The binder covers a patch of the target where a strand and its flanking loops lie beside a helix, offering exposed backbone for hydrogen bonds and nonpolar side chains for packing. The target is a dinitrogenase iron-molybdenum cofactor biosynthesis domain-containing protein from unclassified Planctomycetota, possibly a single domain of it, and the binder is a nanobody. All structures and effects on binding described here come from computation, not from experiment.

Target sequence: MNPNDGRRRIALPLTGGRLAEHFGRCEQFVIYQTDPERGSVGPCEMVAAPPHQPGMLPGWLAEKGVDVIIARGMGPRAVREFESRGIEVVVGATDDHANTIILSYLSGDLASGGNVCDH

Starting nanobody: QVQLVESGGGSVQAGGSLRLSCAASGSTVALHLLGWFRQAPGKEREGVAALDLLLDSTYYADSVKGRFTVSLDNAKNTVYLQMNSLKPEDTALYYCAASNEWRYGRRGPEDFQYWGQGTQVTVSA

Predicted structure:
């Protein structure tokens, strides 16, 4: 249980320094520490993705304290896996640059839920 | 745990140019703000130029717009301040500053966590 302090840890999957086409085929994750009440972005971390990404990622990210994953798309089974571990899933990010995506999320321009990738 | 080292200061006649460099080392990948400040004797430290890496934007003090240009070389983790058409009023100790934290609307000295030791710029009439 997060005793909560209002802060949210938000992960984005990256390949080549850009948002990965698929969360399960990425080289790294960037994890931002944010404080929505203060409108602030704190330090971020870059972590290498584990070797066997599908099936491992929800638990692995949960162990890192991730509260939100933002991805270009995600299938419904993967969404359920993340949500079962308390990780909110946000899909539909169209920008490649992590900084732009995180600012869009914090401003409310990139809402959670809604579209689940059919592919 | 970011370290900043400025270089490139010196003496120049009015109308001349200098380029300041700020080499950053340590945990630099997480930086959100980079900037240049200056302080003349007996005056408060003031912002000169800044890069907001989260908004992808730049800021310049009105007194230096059109004369100074800030830039970043990511490969070298080095921030530059190109200073042209220098005036005696530009004489000051110039500091490089950085932050791994970002908030809306802030760009004063209190918004920066890491500071260099400063490099002196002296512009003679």
């Amino acid at each position: 249980m997060n005793p909560n302090d209002g802060r949210r840890r938000i992960a984005l999957p990256l390949t080549g320094g850009r948002l990965a086409e698929h969360f399960g085929r990425c080289e790294q994750f960037v994890i931002y520490q944010t404080d929505p009440e203060r409108g602030s972005v704190g330090p971020c971390e870059m972590v290498a993705a584990p070797p066997h990404q599908p099936g491992m990622l929800p638990g692995w990210l949960a162990e890192k304290g991730v509260d939100v994953i933002i991805a270009r798309g995600m299938g419904p089974r993967a969404v359920r896996e993340f949500e079962s571990r308390g990780i909110e899933v946000v899909v539909g990010a169209t920008d490649d640059h992590a900084n732009t995506i995180i600012l869009s999320y914090l401003s409310g321009d990139l809402a959670s839920g809604g579209n689940v990738c059919d592919h | 745990q970011v370290q900043l080292v400025e270089s490139g200061g010196g003496s120049v006649q009015a109308g001349g140019s200098l380029r300041l460099s700020c080499a950053a080392s340590g945990s630099t990948v997480a930086l959100h703000l980079l900037g240049w400040f200056r302080q003349a004797p007996g005056k408060e430290r003031e912002g000169v130029a800044a890069l907001d890496l989260l908004l992808d934007s730049t800021y310049y003090a009105d007194s230096v717009k059109g004369r100074f240009t800030v830039s970043l070389d990511n490969a070298k983790n080095t921030v530059y301040l190109q200073m042209n058409s220098l005036k005696p009023e530009d004489t000051a100790l110039y500091y490089c500053a950085a932050s791994n934290e970002w908030r809306y609307g802030r760009r004063g000295p209190e918004d920066f966590q890491y500071w260099g030791q400063g490099t002196q710029v002296t512009v003679s009439a």

Residues are numbered sequentially along each chain, without an antibody numbering scheme. At the start, the binder's CDR1 and CDR3 lie against the target's strand and loop from G39 to P43, while CDR2 reaches the helix bearing N99 and L103. Every replacement is in the binder, and each design is built on and compared with the incumbent, the best design so far.

## Design 1: two CDR3 aromatics

W102H and Y104S alter a tryptophan that packs on the target's V41 and L103, with a backbone-to-backbone hydrogen bond to V41, and a tyrosine that rests on the target's G39. Predicted affinity is lower, and the starting design stays. No reliable pose emerges. Both new side chains are smaller and more polar, so lost nonpolar surface is a plausible cause.

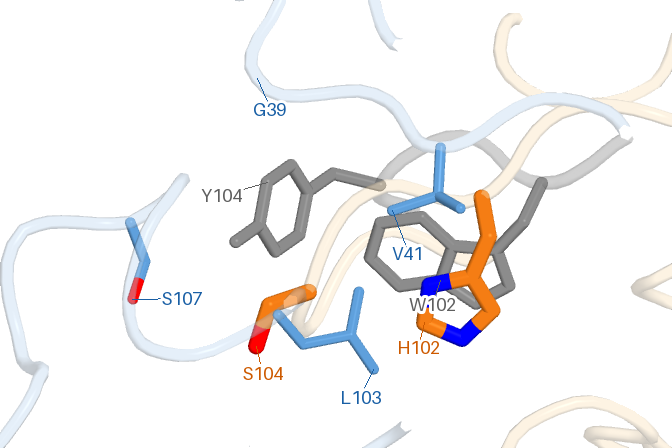
W102H and Y104S near the target's G39, V41 and L103, with old side chains gray, new ones orange and target residues blue. Each close-up shows one of several predicted models, with close polar atoms joined by dashes; the text follows the consensus of the predictions, so the two can differ.

## Design 2: arginine and histidine

L54R changes a CDR2 leucine packed against the target's V41, N99 and L103, and Y104H changes the ring over G39. This design comes out behind in the prediction and is set aside. Its placement is uncertain. A charge may be poorly accommodated between the target's valine and leucine, although the histidine could also contribute.

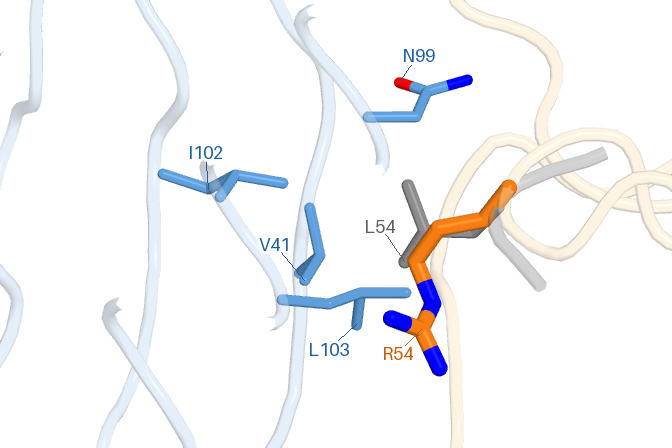
L54R, overlaid on the earlier pose, with the target's V41, N99, I102 and L103.

## Design 3: positions 54, 101 and 102

L54Y and W102M alter two residues that share the target's V41 and L103, while E101I replaces a glutamate that only grazes V41, G42 and P43. The modelled interface deteriorates, so none is kept. No dependable pose is found. All three new residues can make nonpolar contacts, which suggests that shape matters as well as hydrophobicity.

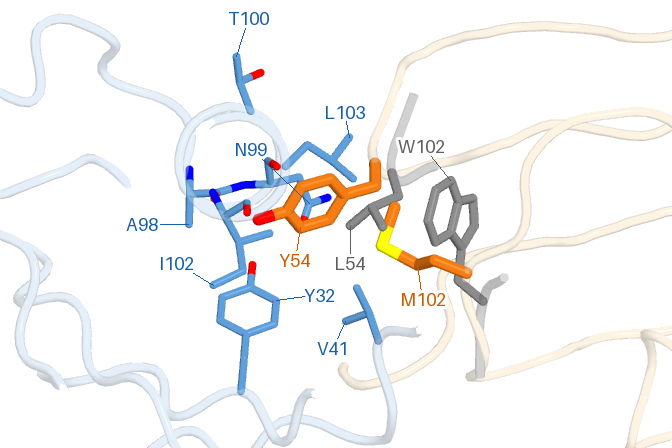
L54Y and W102M, superposed on the earlier pose, among target residues including V41, N99 and L103.

## Design 4: aspartate and leucine

E101D shortens the glutamate at the edge of the target's V41 to P43, and Y104L puts a branched chain in place of the ring on G39. Predicted binding is reduced, and the incumbent stands. The binder cannot be placed with confidence. A flat ring may lie against glycine better than leucine does, but the two replacements cannot be separated.

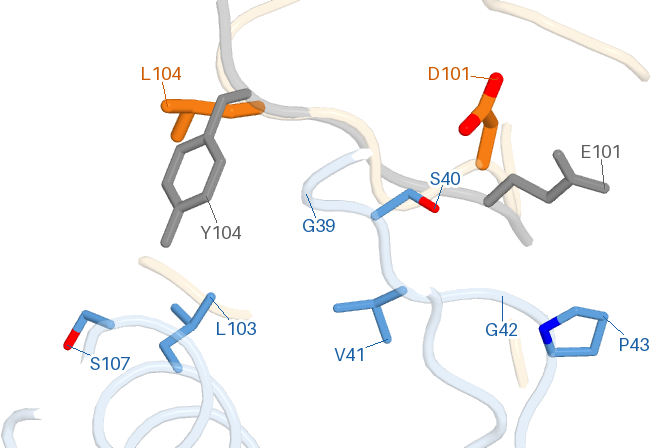
Y104L and E101D on the earlier pose, beside the target's G39 to P43 and L103.

## Design 5: a pair of glutamines

L54Q makes the contact with the target's V41, N99 and L103 polar, and E101Q neutralizes the glutamate that brushes V41 to P43. The design is predicted to bind worse and is dropped. Its pose is unresolved. An amide may be a poor substitute for leucine on this largely nonpolar spot, even without arginine's charge.

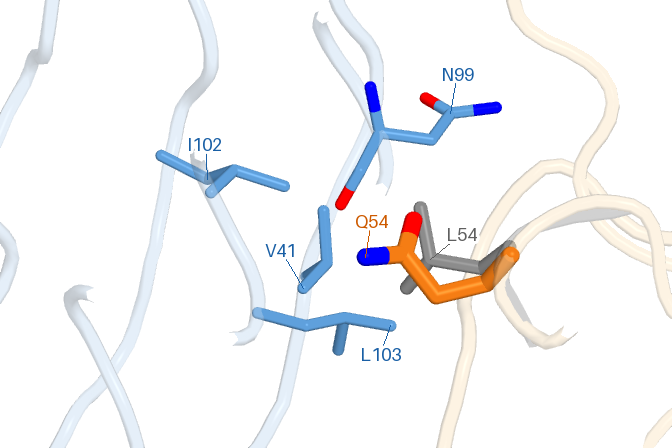
L54Q, laid onto the earlier pose, next to the target's V41, N99, I102 and L103.

## Design 6: methionine and phenylalanine

L54M exchanges the leucine on the target's V41, N99 and L103 for an unbranched chain, and E101F puts a ring where glutamate skims V41 to P43. Predicted affinity is much higher, and this becomes the incumbent.

The binder's M54 keeps the leucine's partners, and F101 packs on the target's S40 and G42, though Y104 loses its hold on G39. The ring probably covers backbone that glutamate left exposed, while flexible methionine may fit the helix more closely. Neither is tested alone.

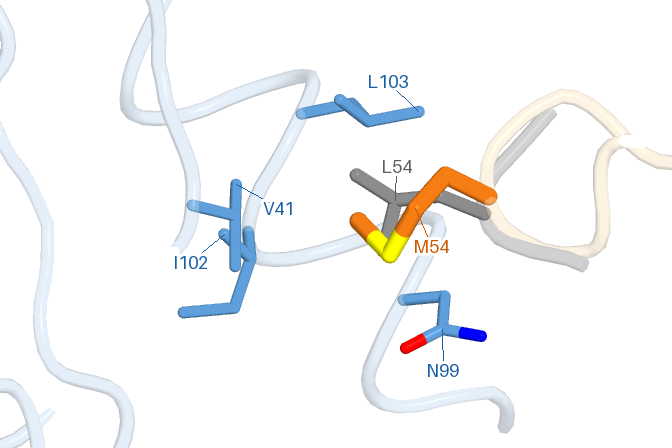
L54M with the target's V41, N99, I102 and L103.

## Design 7: positions 29, 53 and 55

V29I, L53V and L55N come together. The binder's V29 has no lasting target contact, L53 hydrogen-bonds through its backbone to the target's N99, and L55 now only brushes L103. Predicted binding is sharply reduced, and design 6 remains. With no trustworthy pose, the cause is unclear. A different side chain at 53 might shift the loop that presents the backbone bond.

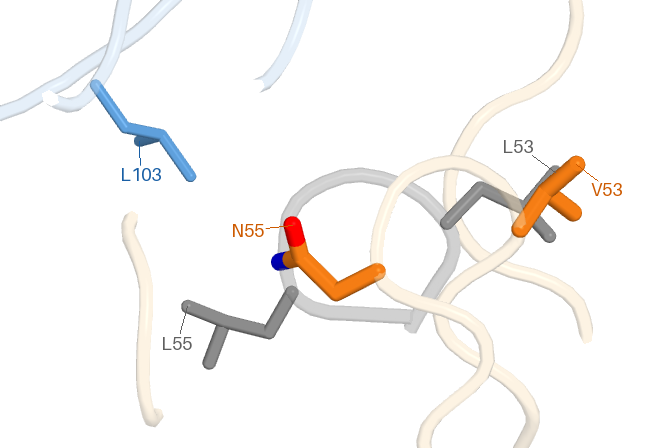
L55N and L53V, overlaid on the earlier pose, near the target's L103.

## Design 8: along the strand

H32F replaces a histidine that packs on the target's V41 and hydrogen-bonds to the G42 backbone. N100S shortens the residue on P43, and R103Q removes the charge from the one on S40. The modelled interface improves, and all three are carried forward.

The binder's F32 gives up the hydrogen bond but packs on the target's Y32, V41 and C44. S100 stays on P43, and Q103 stays on S40 while adding a hydrogen bond to the R38 backbone. The binder's Y104 now packs on the target's G39 and L103 and pairs its backbone with G39, although M54 leaves V41. Broader nonpolar packing, closer backbone pairing and less positive charge near the target's R38 could each contribute.

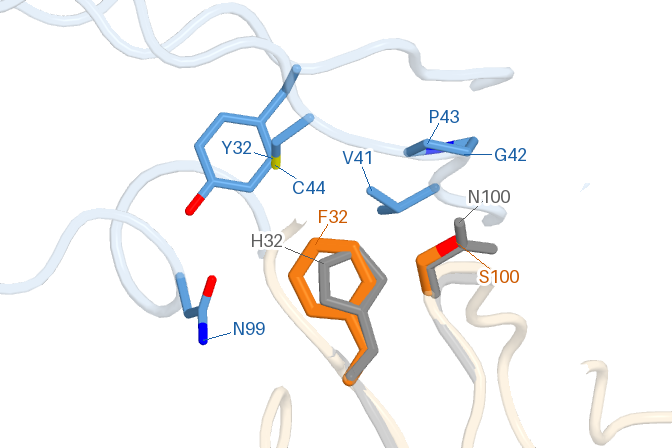
H32F and N100S with the target's Y32, V41 to C44 and N99.

## Design 9: valine and arginine

A30V enlarges an alanine in faint contact with the target's C44, and M54R changes the methionine on N99 and L103. The design falls far behind in the prediction, leaving design 8 in place. No credible pose results. As in design 2, a charge at 54 is a likely liability, though valine might also crowd the target's C44.

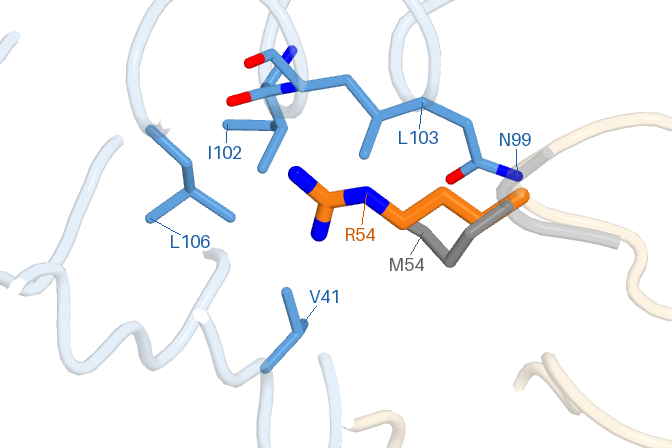
M54R, superposed on the earlier pose, with the target's V41, N99, I102, L103 and L106.

## Design 10: serine and glutamine

T28S trims a CDR1 threonine with no persistent target contact, and L55Q replaces a leucine that, in the incumbent, packs on the target's L103. Predicted binding is improved, making this the new incumbent. The binder's S28 still has no stable partner, and Q55 scarcely reaches L103. The contacts do not explain the gain, but they suggest that packing from position 55 is dispensable.

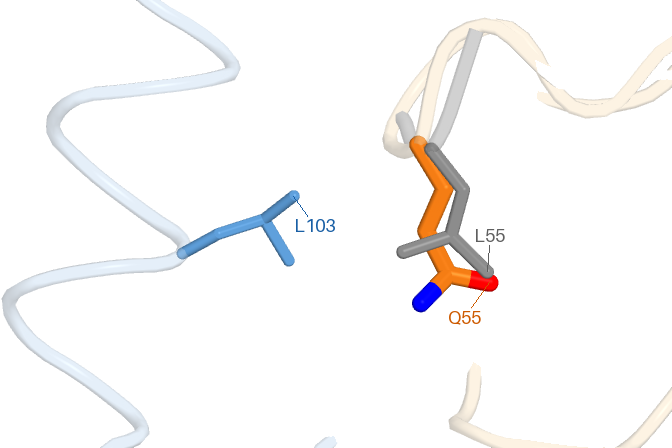
L55Q beside the target's L103.

## Design 11: positions 53 and 102

L53A and W102Q shrink two residues whose backbones hydrogen-bond to the target, at N99 and V41 respectively; the tryptophan also packs on V41 and L103. Predicted affinity is far lower, and both are discarded. The model finds no convincing pose. Backbone bonds remain chemically possible, but they may depend on the side chains to hold them in position.

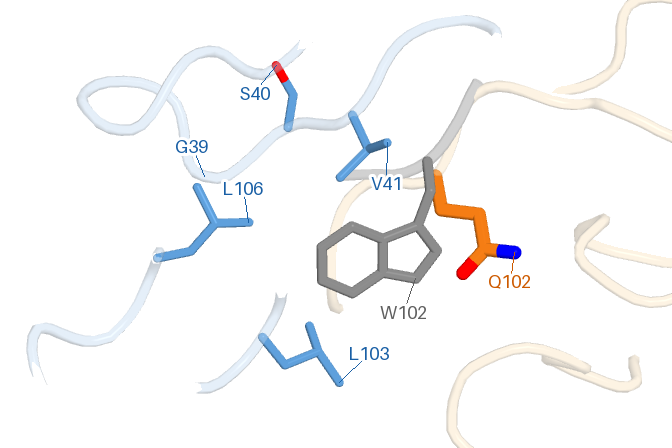
W102Q on the earlier pose, near the target's G39 to V41, L103 and L106.

## Design 12: glutamate and tyrosine

F32E puts an acid in place of the ring on the target's Y32, V41 and C44, and M54Y puts a ring in place of the methionine on N99 and L103. This design is predicted to bind much worse, so the incumbent holds. Its placement is doubtful. Burying a carboxylate at 32 would be costly, and tyrosine may be too bulky at 54, consistent with design 3.

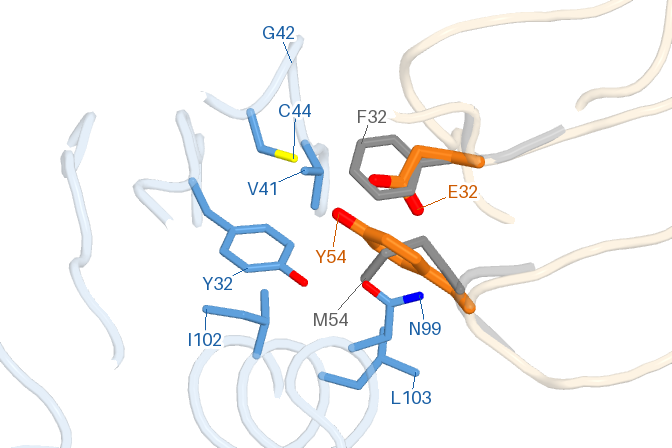
M54Y and F32E, laid onto the earlier pose, among target residues including Y32, V41, C44, N99 and L103.

## Design 13: the two phenylalanines

F32G removes the side chain lying on the target's Y32, V41 and C44. F101Y adds a hydroxyl to the ring that now sits on G42 and P43. The modelled interface deteriorates markedly, and neither is retained. No firm pose is obtained. Emptying position 32 is the larger chemical change and the likelier cause, so this says little about tyrosine at 101.

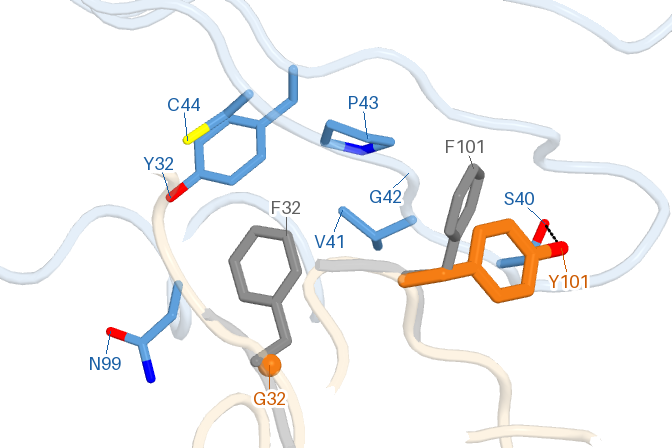
F101Y and F32G with the target's Y32, S40 to C44 and N99.

## Design 14: three starting residues

M54L, S100N and F101E restore the original residues at positions touching the target's N99 and L103, its P43, and its G42 and P43, respectively. The design comes out behind in the prediction, and design 10 stays. Each restored residue touches the same partners as the one it replaces, so the contacts alone do not account for the loss. Closeness of fit, or the cost of stripping water from glutamate, may matter.

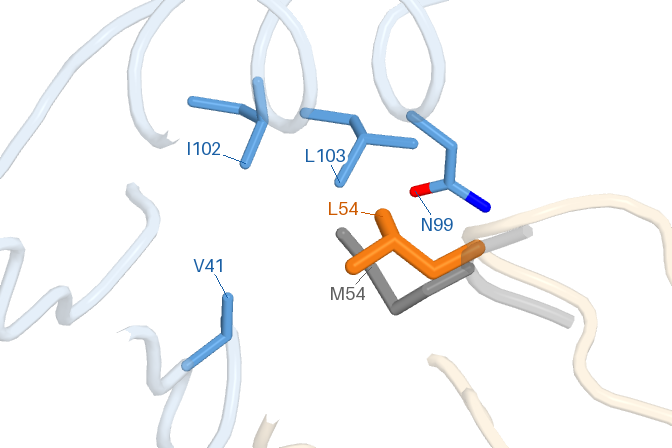
M54L against the target's V41, N99, I102 and L103.

## Design 15: threonine and histidine

S100T adds a methyl group to the serine on the target's P43. Y104H changes the tyrosine that packs on G39 and L103 and shares a backbone hydrogen bond with G39. Predicted binding is reduced, and the pair is not kept. The binder's T100 still rests on P43, whereas H104 merely grazes G39, without the hydrogen bond or the L103 contact. This points to the smaller ring, though threonine may share responsibility.

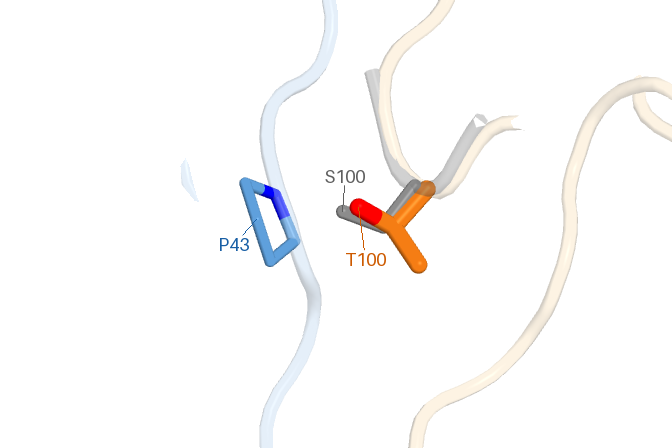
S100T next to the target's P43.

## Design 16: two glutamates and a leucine

L53E, M54L and F101E alter the residue backbone-bonded to the target's N99, the methionine on N99 and L103, and the ring on G42 and P43. Predicted affinity is much lower, and the incumbent is unchanged.

The binder's E53 keeps the backbone bond, L54 packs on the target's V41, N99 and L103, and E101 retains only P43. Design 14 shares the last two replacements and loses less, hinting that an acid at 53 is costly, although the designs also differ at 100.

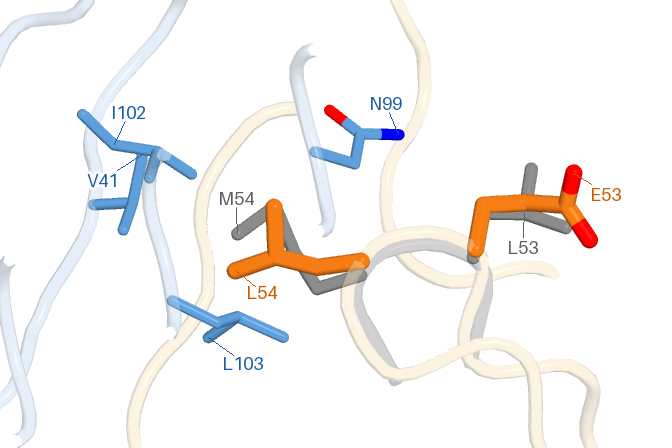
M54L and L53E with the target's V41, N99, I102 and L103.

## What the target asks of a binder

The best design overall is design 10, predicted to bind far better than the start, with a confidently modelled interface. It carries T28S, H32F, L54M, L55Q, N100S, E101F and R103Q.

Final nanobody: QVQLVESGGGSVQAGGSLRLSCAASGSSVALFLLGWFRQAPGKEREGVAALDLMQDSTYYADSVKGRFTVSLDNAKNTVYLQMNSLKPEDTALYYCAASSFWQYGRRGPEDFQYWGQGTQVTVSA

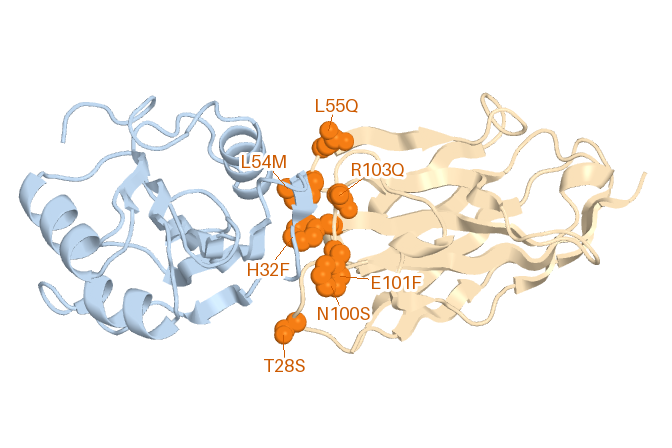
The final complex, with the target pale blue, the binder pale orange and side chains that differ from the start as orange spheres.

The predictions favor a CDR3 that pairs its backbone with the target's strand and covers the neighboring nonpolar surface. The binder's W102 and Y104 hydrogen-bond to the target's V41 and G39, and both reach L103, so large aromatics are preferred there. Around them, the favored set is a small serine at 100 on the target's P43, phenylalanine at 101 on G42 and P43, and neutral glutamine at 103 toward the R38 backbone.

In CDR1, the predictions favor phenylalanine at 32 against the target's Y32, V41 and C44, with alanine at 30 packed on C44. In CDR2, they favor leucine at 53, its backbone bonded to the target's N99, and a nonpolar, nonaromatic chain at 54, best seen with methionine. Position 55 accepts polar glutamine.

They argue against charged, amide or aromatic side chains at 54, an acid or glycine at 32, smaller or acidic residues at 53, and replacing the aromatics at 102 and 104. Because every design changes several residues at once, these preferences are inferred from combinations.